Engineer: A lone tryptophan sits among the proline-rich loops of the binding site on our target, a histidine triad (HIT) family protein from the Terrabacteria group.

The target sequence is: MISHAPVGYLCPFCRNIRTGAGEHPLEIIYRDADVFVKLNPKWRPSNPGSVLVVPVRHYENIFDLPVELGVPIQRAARAAALAMKSAFGCQGVSTRQHNEPAGNQDVWHYHVHGIPRWHGDDYYRQSGTMAPTEDVRRRADQLREAWPLGS

The starting minibinder, 73 residues with two helices, is: GLSKEEDNAADDDLDEDYFFFFEQIILYRSQKVRESEGKGDEYLLKHWQGKMAEVQSDYRQSERHRAERIARQ

The two are predicted to dock like this:
Amino acid sequence: MISHAPVGYLCPFCRNIRTGAGEHPLEIIYRDADVFVKLNPKWRPSNPGSVLVVPVRHYENIFDLPVELGVPIQRAARAAALAMKSAFGCQGVSTRQHNEPAGNQDVWHYHVHGIPRWHGDDYYRQSGTMAPTEDVRRRADQLREAWPLGS
Amino acid sequence: GLSKEEDNAADDDLDEDYFFFFEQIILYRSQKVRESEGKGDEYLLKHWQGKMAEVQSDYRQSERHRAERIARQ
Repeated sequence: MISHAPVGYLCPFCRNIRTGAGEHPLEIIYRDADVFVKLNPKWRPSNPGSVLVVPVRHYENIFDLPVELGVPIQRAARAAALAMKSAFGCQGVSTRQHNEPAGNQDVWHYHVHGIPRWHGDDYYRQSGTMAPTEDVRRRADQLREAWPLGS
Repeated sequence: GLSKEEDNAADDDLDEDYFFFFEQIILYRSQKVRESEGKGDEYLLKHWQGKMAEVQSDYRQSERHRAERIARQ
């Protein structure tokens, strides 16, 4: 199995979990032993509030990920999608996951995107932009409030 | 929400996470640009140069957002 991470890779997602454990991180809206869910601070303008579903343990890509983590990842993605529909009023939700450089992966830790969608949003013609921190925090608060019970 | 003072402290933490994130991506894409140059692969070079420009633009945008937030304080 080929790793695309540089030698000595300092994973940003592992850092998020480690540094946020002693504080309430503004971006993280859900966490359990297997996964955490956070706001993506870069989203397409017509699709604000996109999230990332991330296993707590470090697995580089779909080839490394234990299949057993498929259930908690899918459960968290579903909960995030329900929260988006409730909080943002989106008409649909897209998910996507990228593996390896040719597959458009650029952080070497498996993660699933959850993206709120609207009819006519022209998603595939937009480029992502960095959201103001205040907007990321507001959207995180909305998703926490809307997070389904018993997820 | 958080109080204004708590919001400001939390905003600083979020910016710090972005800079760490950007540093890791910039290091990786810099390596890919150098590898593409060494191979003489013009298509791959343009690809990685584009990806590098993208993350540099993201970094500048995040810096601008931080500066605007501080100016409002």

How are changes to the binder judged?

Analyst: Every structure and binding effect here is computed by a model, and none is measured. Each variant is compared with the parent sequence, meaning the best design so far.

Engineer: What does phenylalanine 21 to leucine do, in the first helix?

Analyst: Predicted binding is much stronger, and this becomes the parent sequence. Both side chains rest against the target's Pro12, while the binder's Trp48 loses contact with target Pro101. Leucine may fit more comfortably, but the contacts do not explain so large a gain.

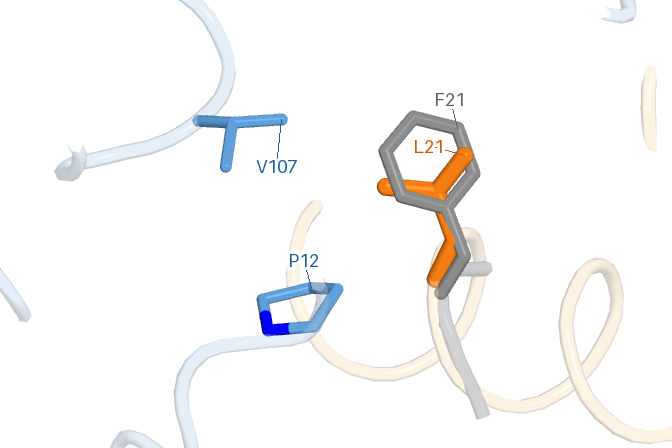
Phenylalanine 21 (gray) to leucine (orange), with target Pro12 and Val107 in blue. Only one of the repeated predictions is pictured each time, with dashes for its possible hydrogen bonds; some don't hold up in repeat predictions, and the text doesn't count them.

Engineer: And next door, phenylalanine 20 to methionine?

Analyst: That is predicted to be strongly deleterious. The ring covers the target's Leu10, Pro12 and Arg15, whereas methionine only grazes Arg15. The binder shifts, and its Gln24 loses target Pro12. This patch seems to need a broad, rigid face, so phenylalanine stays.

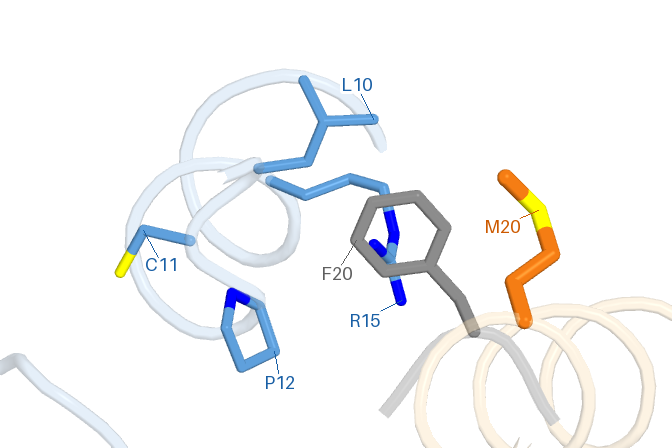
Phenylalanine 20 to methionine, with target Leu10, Cys11, Pro12 and Arg15.

Engineer: What about glutamine 24 to methionine, one turn along?

Analyst: Predicted binding is much weaker. In the parent sequence, glutamine lies against the target's Tyr9, Leu10 and Pro12 and hydrogen-bonds to the Leu10 backbone. With methionine, the binder cannot be placed reliably. The side chains are similar in length, so the missing amide is a likely cause.

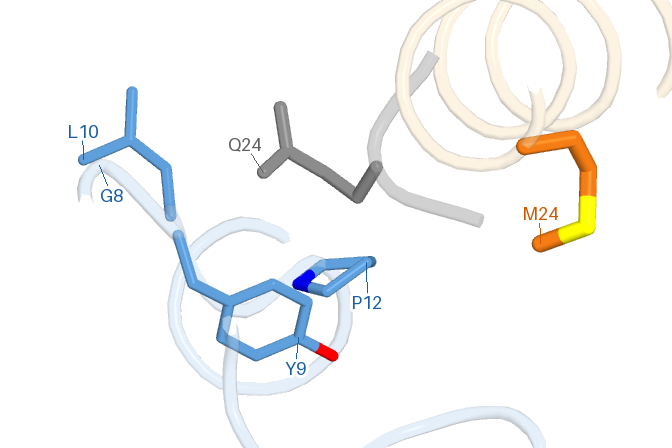
Glutamine 24 to methionine, overlaid on the parent pose, with target Tyr9, Leu10 and Pro12.

Engineer: Suppose we pair tyrosine 28 to valine with arginine 69 to serine.

Analyst: Together they are predicted to be highly deleterious, leaving no dependable pose. Tyr28, on the first helix, contacts the target's Pro6 and Trp108, while Arg69, on the second, only brushes target Thr133 and Glu134. Valine may be too short to replace the ring, but neither change can be blamed alone.

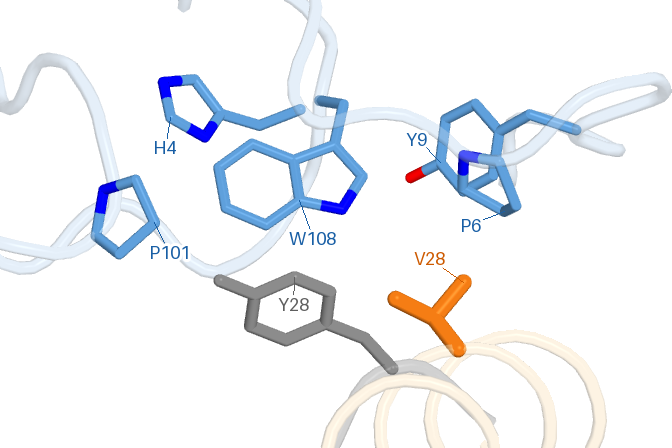
Tyrosine 28 to valine, with target residues including Pro6 and Trp108.

Engineer: How does arginine 72 to aspartate fare?

Analyst: Much weaker binding is predicted, with the binder's placement uncertain. Arginine, near the end of the second helix, forms a salt bridge with the target's Glu134. Aspartate presumably turns that attraction into repulsion, and the parent sequence stands.

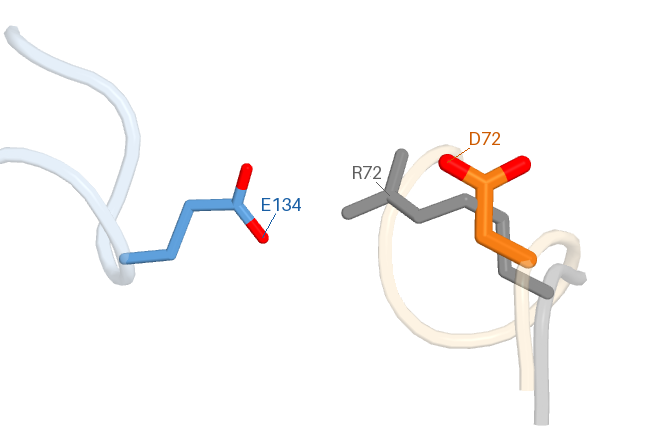
Arginine 72 to aspartate, with target Glu134.

Engineer: Take aspartate 7 to leucine together with tyrosine 18 to isoleucine, both in the first helix.

Analyst: The pair is predicted to be beneficial, and both are carried forward. Leu7 gives up a salt bridge with the target's Arg137 but still leans against it. Ile18 keeps the tyrosine's contact with target Pro41 and drops the one with Thr133. Meanwhile, binder Leu14 reaches target Val136, and binder Asp15 gains a hydrogen bond to target Thr133. The helix may settle more snugly, though the credit cannot be divided between the changes.

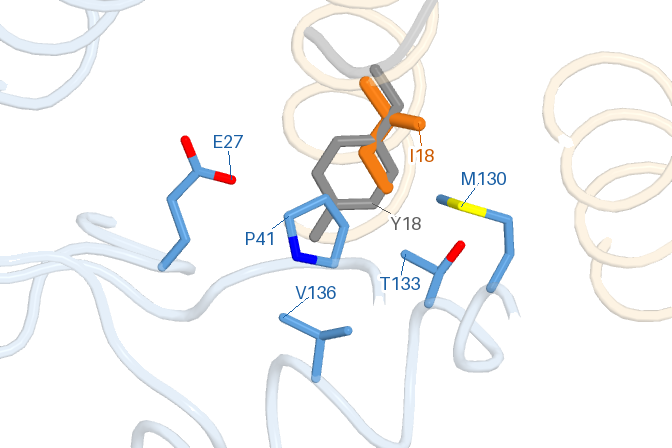
Tyrosine 18 to isoleucine, with target residues including Pro41, Thr133 and Val136.

Engineer: What happens with alanine 10 to threonine plus aspartate 11 to proline?

Analyst: Predicted binding becomes far weaker, and no trustworthy pose emerges. Ala10 sits against the target's Leu26, while Asp11 touches target Thr133 and forms a salt bridge with Arg137. Proline lacks a backbone amide hydrogen and may distort the first helix, and threonine could crowd the space alanine occupies. Either or both could be responsible.

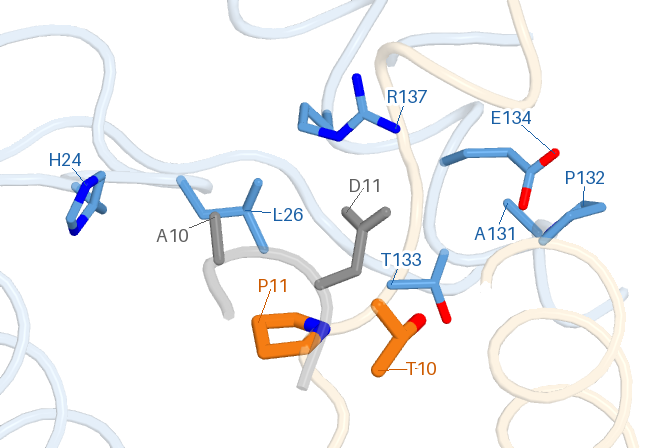
Alanine 10 to threonine and aspartate 11 to proline, overlaid on the parent pose, with target Leu26, Thr133 and Arg137.

Engineer: And glutamine 31 to leucine, farther along that helix?

Analyst: A large deleterious effect is predicted. Glutamine meets the target's Pro6, and the leucine variant has no convincing bound arrangement. Leucine would ordinarily suit a proline ring, so that contact does not account for the loss.

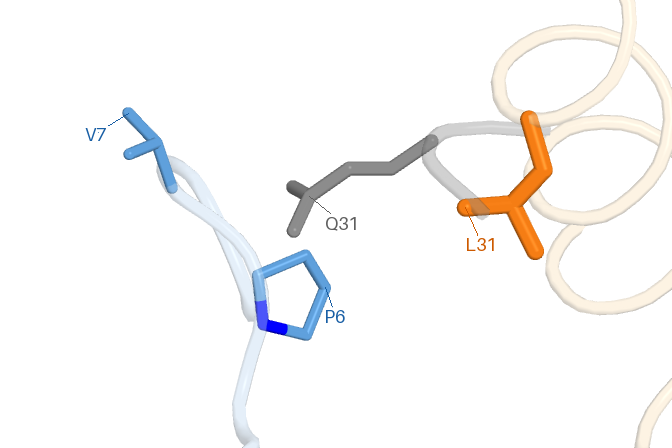
Glutamine 31 to leucine, overlaid on the parent pose, with target Pro6 and Val7.

Engineer: What does aspartate 11 to tyrosine give?

Analyst: Stronger predicted binding, so tyrosine joins the parent sequence. It keeps contact with the target's Thr133 and Arg137 and extends to Leu26 and Glu134. The salt bridge to Arg137 goes, as does the hydrogen bond from binder Asp15 to target Thr133. The ring's wider coverage appears to outweigh those polar losses.

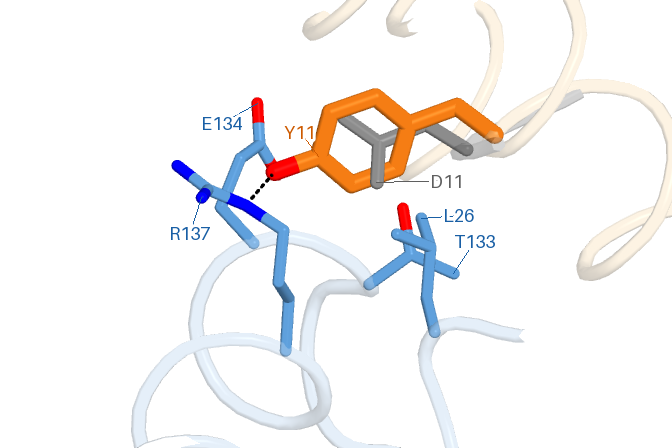
Aspartate 11 to tyrosine, with target Leu26, Thr133, Glu134 and Arg137.

Engineer: How about aspartate 15 to lysine, a turn away?

Analyst: Predicted binding is weaker, so aspartate stays. Lysine makes fuller contact with the target's Thr133, which aspartate now only skims, so contacts alone do not explain the result. A positive charge may be less welcome beside the target helix that carries Arg137.

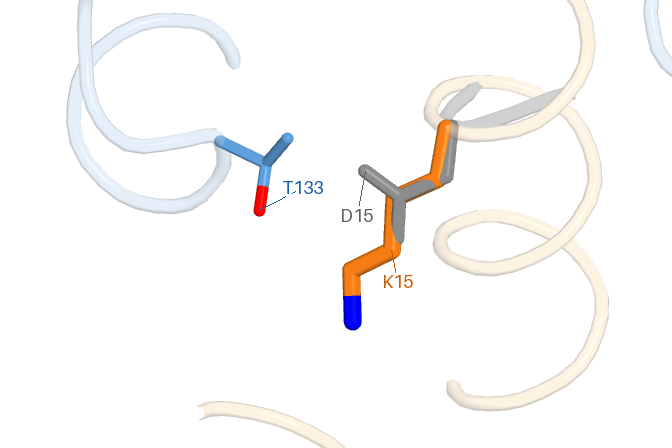
Aspartate 15 to lysine, with target Thr133.

Engineer: What of glutamine 31 to methionine?

Analyst: It is predicted to be strongly deleterious. Where glutamine rests on the target's Pro6, methionine yields no reliable complex to inspect. Since it is unbranched and flexible, leucine's shape is unlikely to be the whole problem here. Polarity may matter.

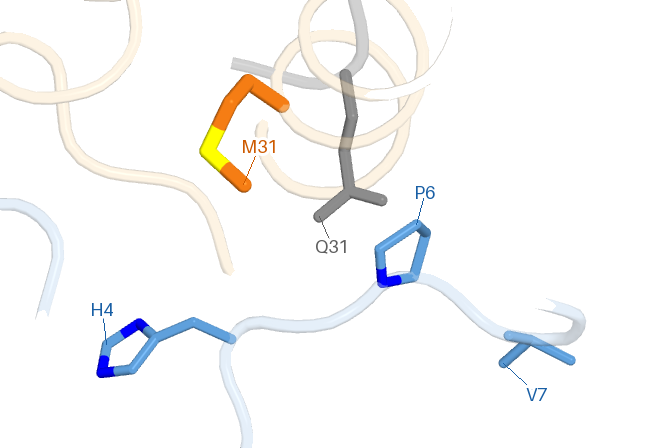
Glutamine 31 to methionine, with target His4, Pro6 and Val7.

Engineer: And isoleucine 25 to leucine, also in the first helix?

Analyst: Predicted binding is essentially unchanged. Isoleucine lies at the fringe of the target's Asp106 and Val107. Leucine meets Asp106 more fully, and binder Glu54 gains a salt bridge with target Lys42. Either isomer seems adequate, and the parent sequence keeps isoleucine.

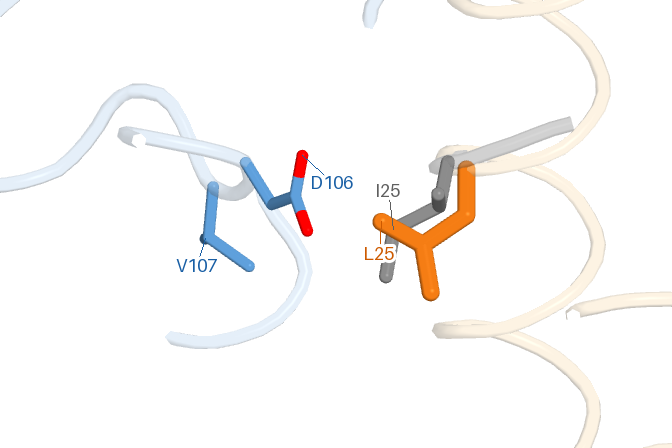
Isoleucine 25 to leucine, with target Asp106 and Val107.

Engineer: How does glutamine 31 to isoleucine come out?

Analyst: Binding is predicted to be much weaker, and the pose is too uncertain to say whether contact with target Pro6 survives. Three hydrophobic replacements now share this outcome, which suggests that the amide matters in a way the contacts do not reveal.

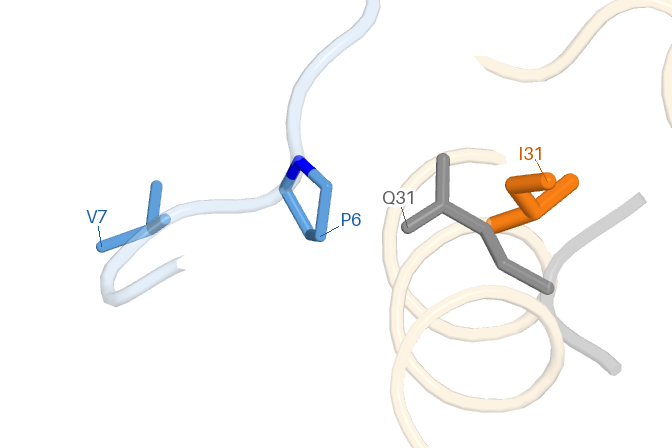
Glutamine 31 to isoleucine, with target Pro6 and Val7.

Engineer: What about tyrosine 28 to isoleucine?

Analyst: That is predicted to be neutral, and tyrosine is retained. Isoleucine holds the target's Trp108 but loses Pro6. Binder Leu27 also leaves target Pro6, and binder Gln24 loses target Tyr9 and its hydrogen bond to Leu10, while binder Trp48 regains target Pro101. A ring is evidently optional at position 28. The Gln24 hydrogen bond also looks dispensable in this setting, so it may be only part of that glutamine's value.

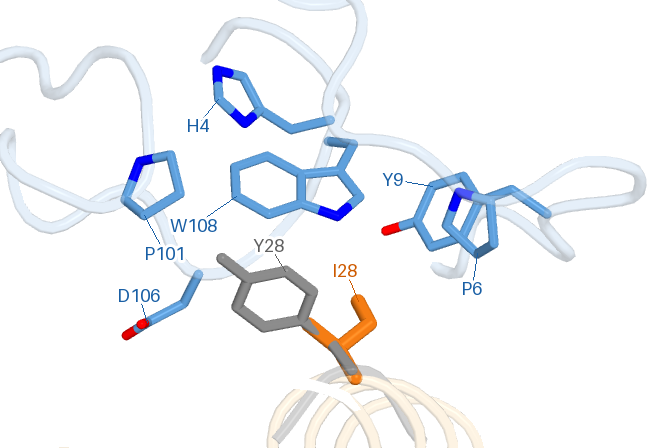
Tyrosine 28 to isoleucine, with target residues including Pro6, Pro101 and Trp108.

Engineer: Consider leucine 21 to methionine with histidine 65 to leucine.

Analyst: Predicted binding stays about level, and neither is adopted. Met21 keeps the target's Pro12 and adds Val107. On the second helix, Leu65 still lies against target Met130 and Pro132 but cannot make histidine's hydrogen bond to the Met130 backbone. Among other adjustments, binder Arg69 gains a hydrogen bond to target Thr133, and binder Leu14 loses target Leu26. The changes may each be harmless, or they may cancel.

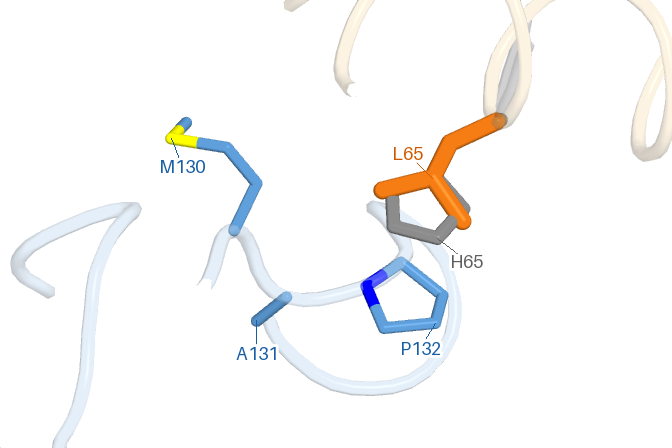
Histidine 65 to leucine, with target Met130, Ala131 and Pro132.

Engineer: And leucine 21 to tryptophan?

Analyst: The prediction is neutral, so leucine remains. Tryptophan reaches beyond the target's Pro12 to Pro41 and Val107, and binder Glu54 pairs with target Lys42, without net benefit. Since this larger ring is tolerated, neither size nor aromaticity alone explains why phenylalanine fares worse here.

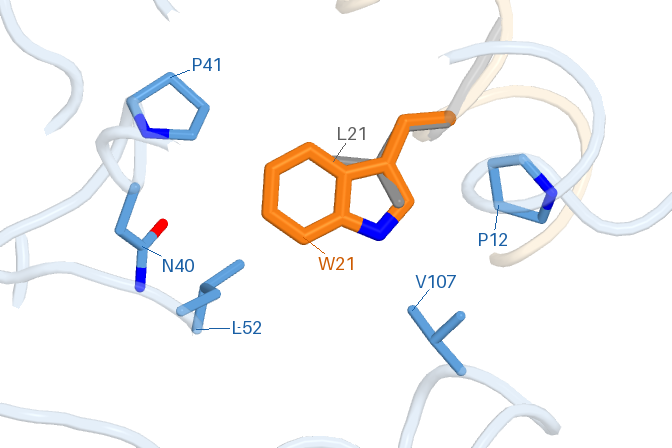
Leucine 21 to tryptophan, with target residues including Pro12, Pro41 and Val107.

Engineer: What follows from aspartate 58 to asparagine, in the second helix?

Analyst: Predicted binding hardly moves, and aspartate stays. Asparagine preserves the contacts with the target's Lys42 and Met130 but loses the salt bridge to Lys42. Either the charge contributes little, or new contacts compensate, such as binder His65 with target Ala131.

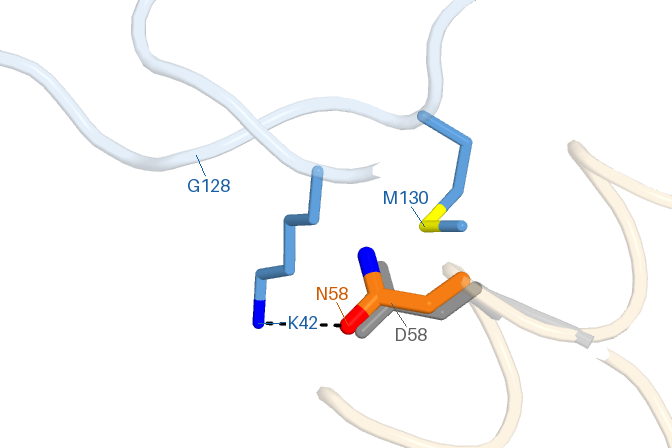
Aspartate 58 to asparagine, with target Lys42, Gly128 and Met130.

Engineer: How about isoleucine 18 to valine with glutamine 24 to tyrosine?

Analyst: The combination is predicted to be highly deleterious, with no credible docking. Valine shortens the side chain that meets the target's Pro41, and tyrosine puts a bulky ring where glutamine fits against target Tyr9, Leu10 and Pro12. The earlier methionine variant makes position 24 the likelier culprit, but this pair cannot establish that.

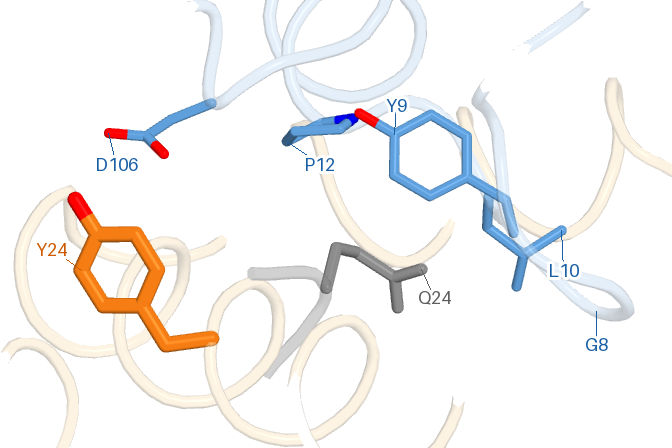
Glutamine 24 to tyrosine, overlaid on the parent pose, with target Tyr9, Leu10 and Pro12.

Engineer: Which design ranks highest overall?

Analyst: The one combining aspartate 7 to leucine, aspartate 11 to tyrosine, tyrosine 18 to isoleucine and phenylalanine 21 to leucine. Its predicted binding is much stronger than that of the starting design, and its interface is modelled with confidence.

Its sequence is: GLSKEELNAAYDDLDEDIFFLFEQIILYRSQKVRESEGKGDEYLLKHWQGKMAEVQSDYRQSERHRAERIARQ

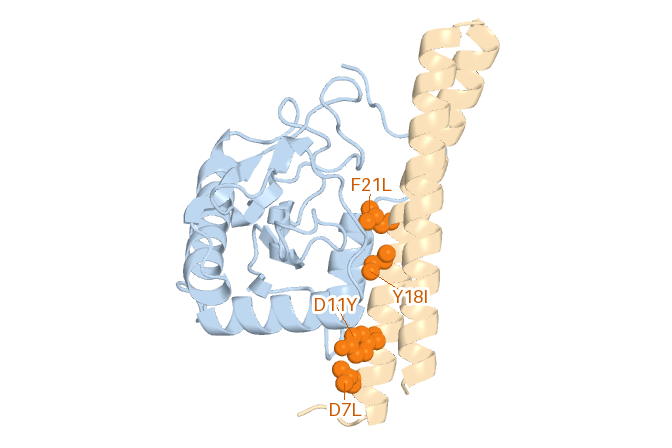
The whole final complex, with the target pale blue, the binder pale orange and the side chains that differ from the start as orange spheres.

Engineer: So what does this target want from a binder?

Analyst: The predictions favor a first helix that covers the target's Leu10 and Pro12 region with an aromatic ring at binder position 20, leucine at 21 and glutamine at 24. Tryptophan is tolerated at 21. They also favor glutamine at 31 beside target Pro6, and tyrosine or isoleucine at 28 against target Trp108. Earlier in that helix, they prefer tyrosine at 11, spanning target Leu26 and Arg137, with binder Leu7 and Ile18 supported only as a pair.

On the second helix, they favor arginine at 72 opposite target Glu134. Binder Asp58, Gln61 and His65 gather around target Met130, and the charge at 58 appears optional.

They disfavor methionine at 20 or 24, phenylalanine at 21, aliphatic replacements at 31 and charge reversal at 15 or 72. Proline at 11, tyrosine at 24 and valine at 28 are suspect, though each appears only alongside another change. Extra contacts alone are no guarantee of stronger predicted binding.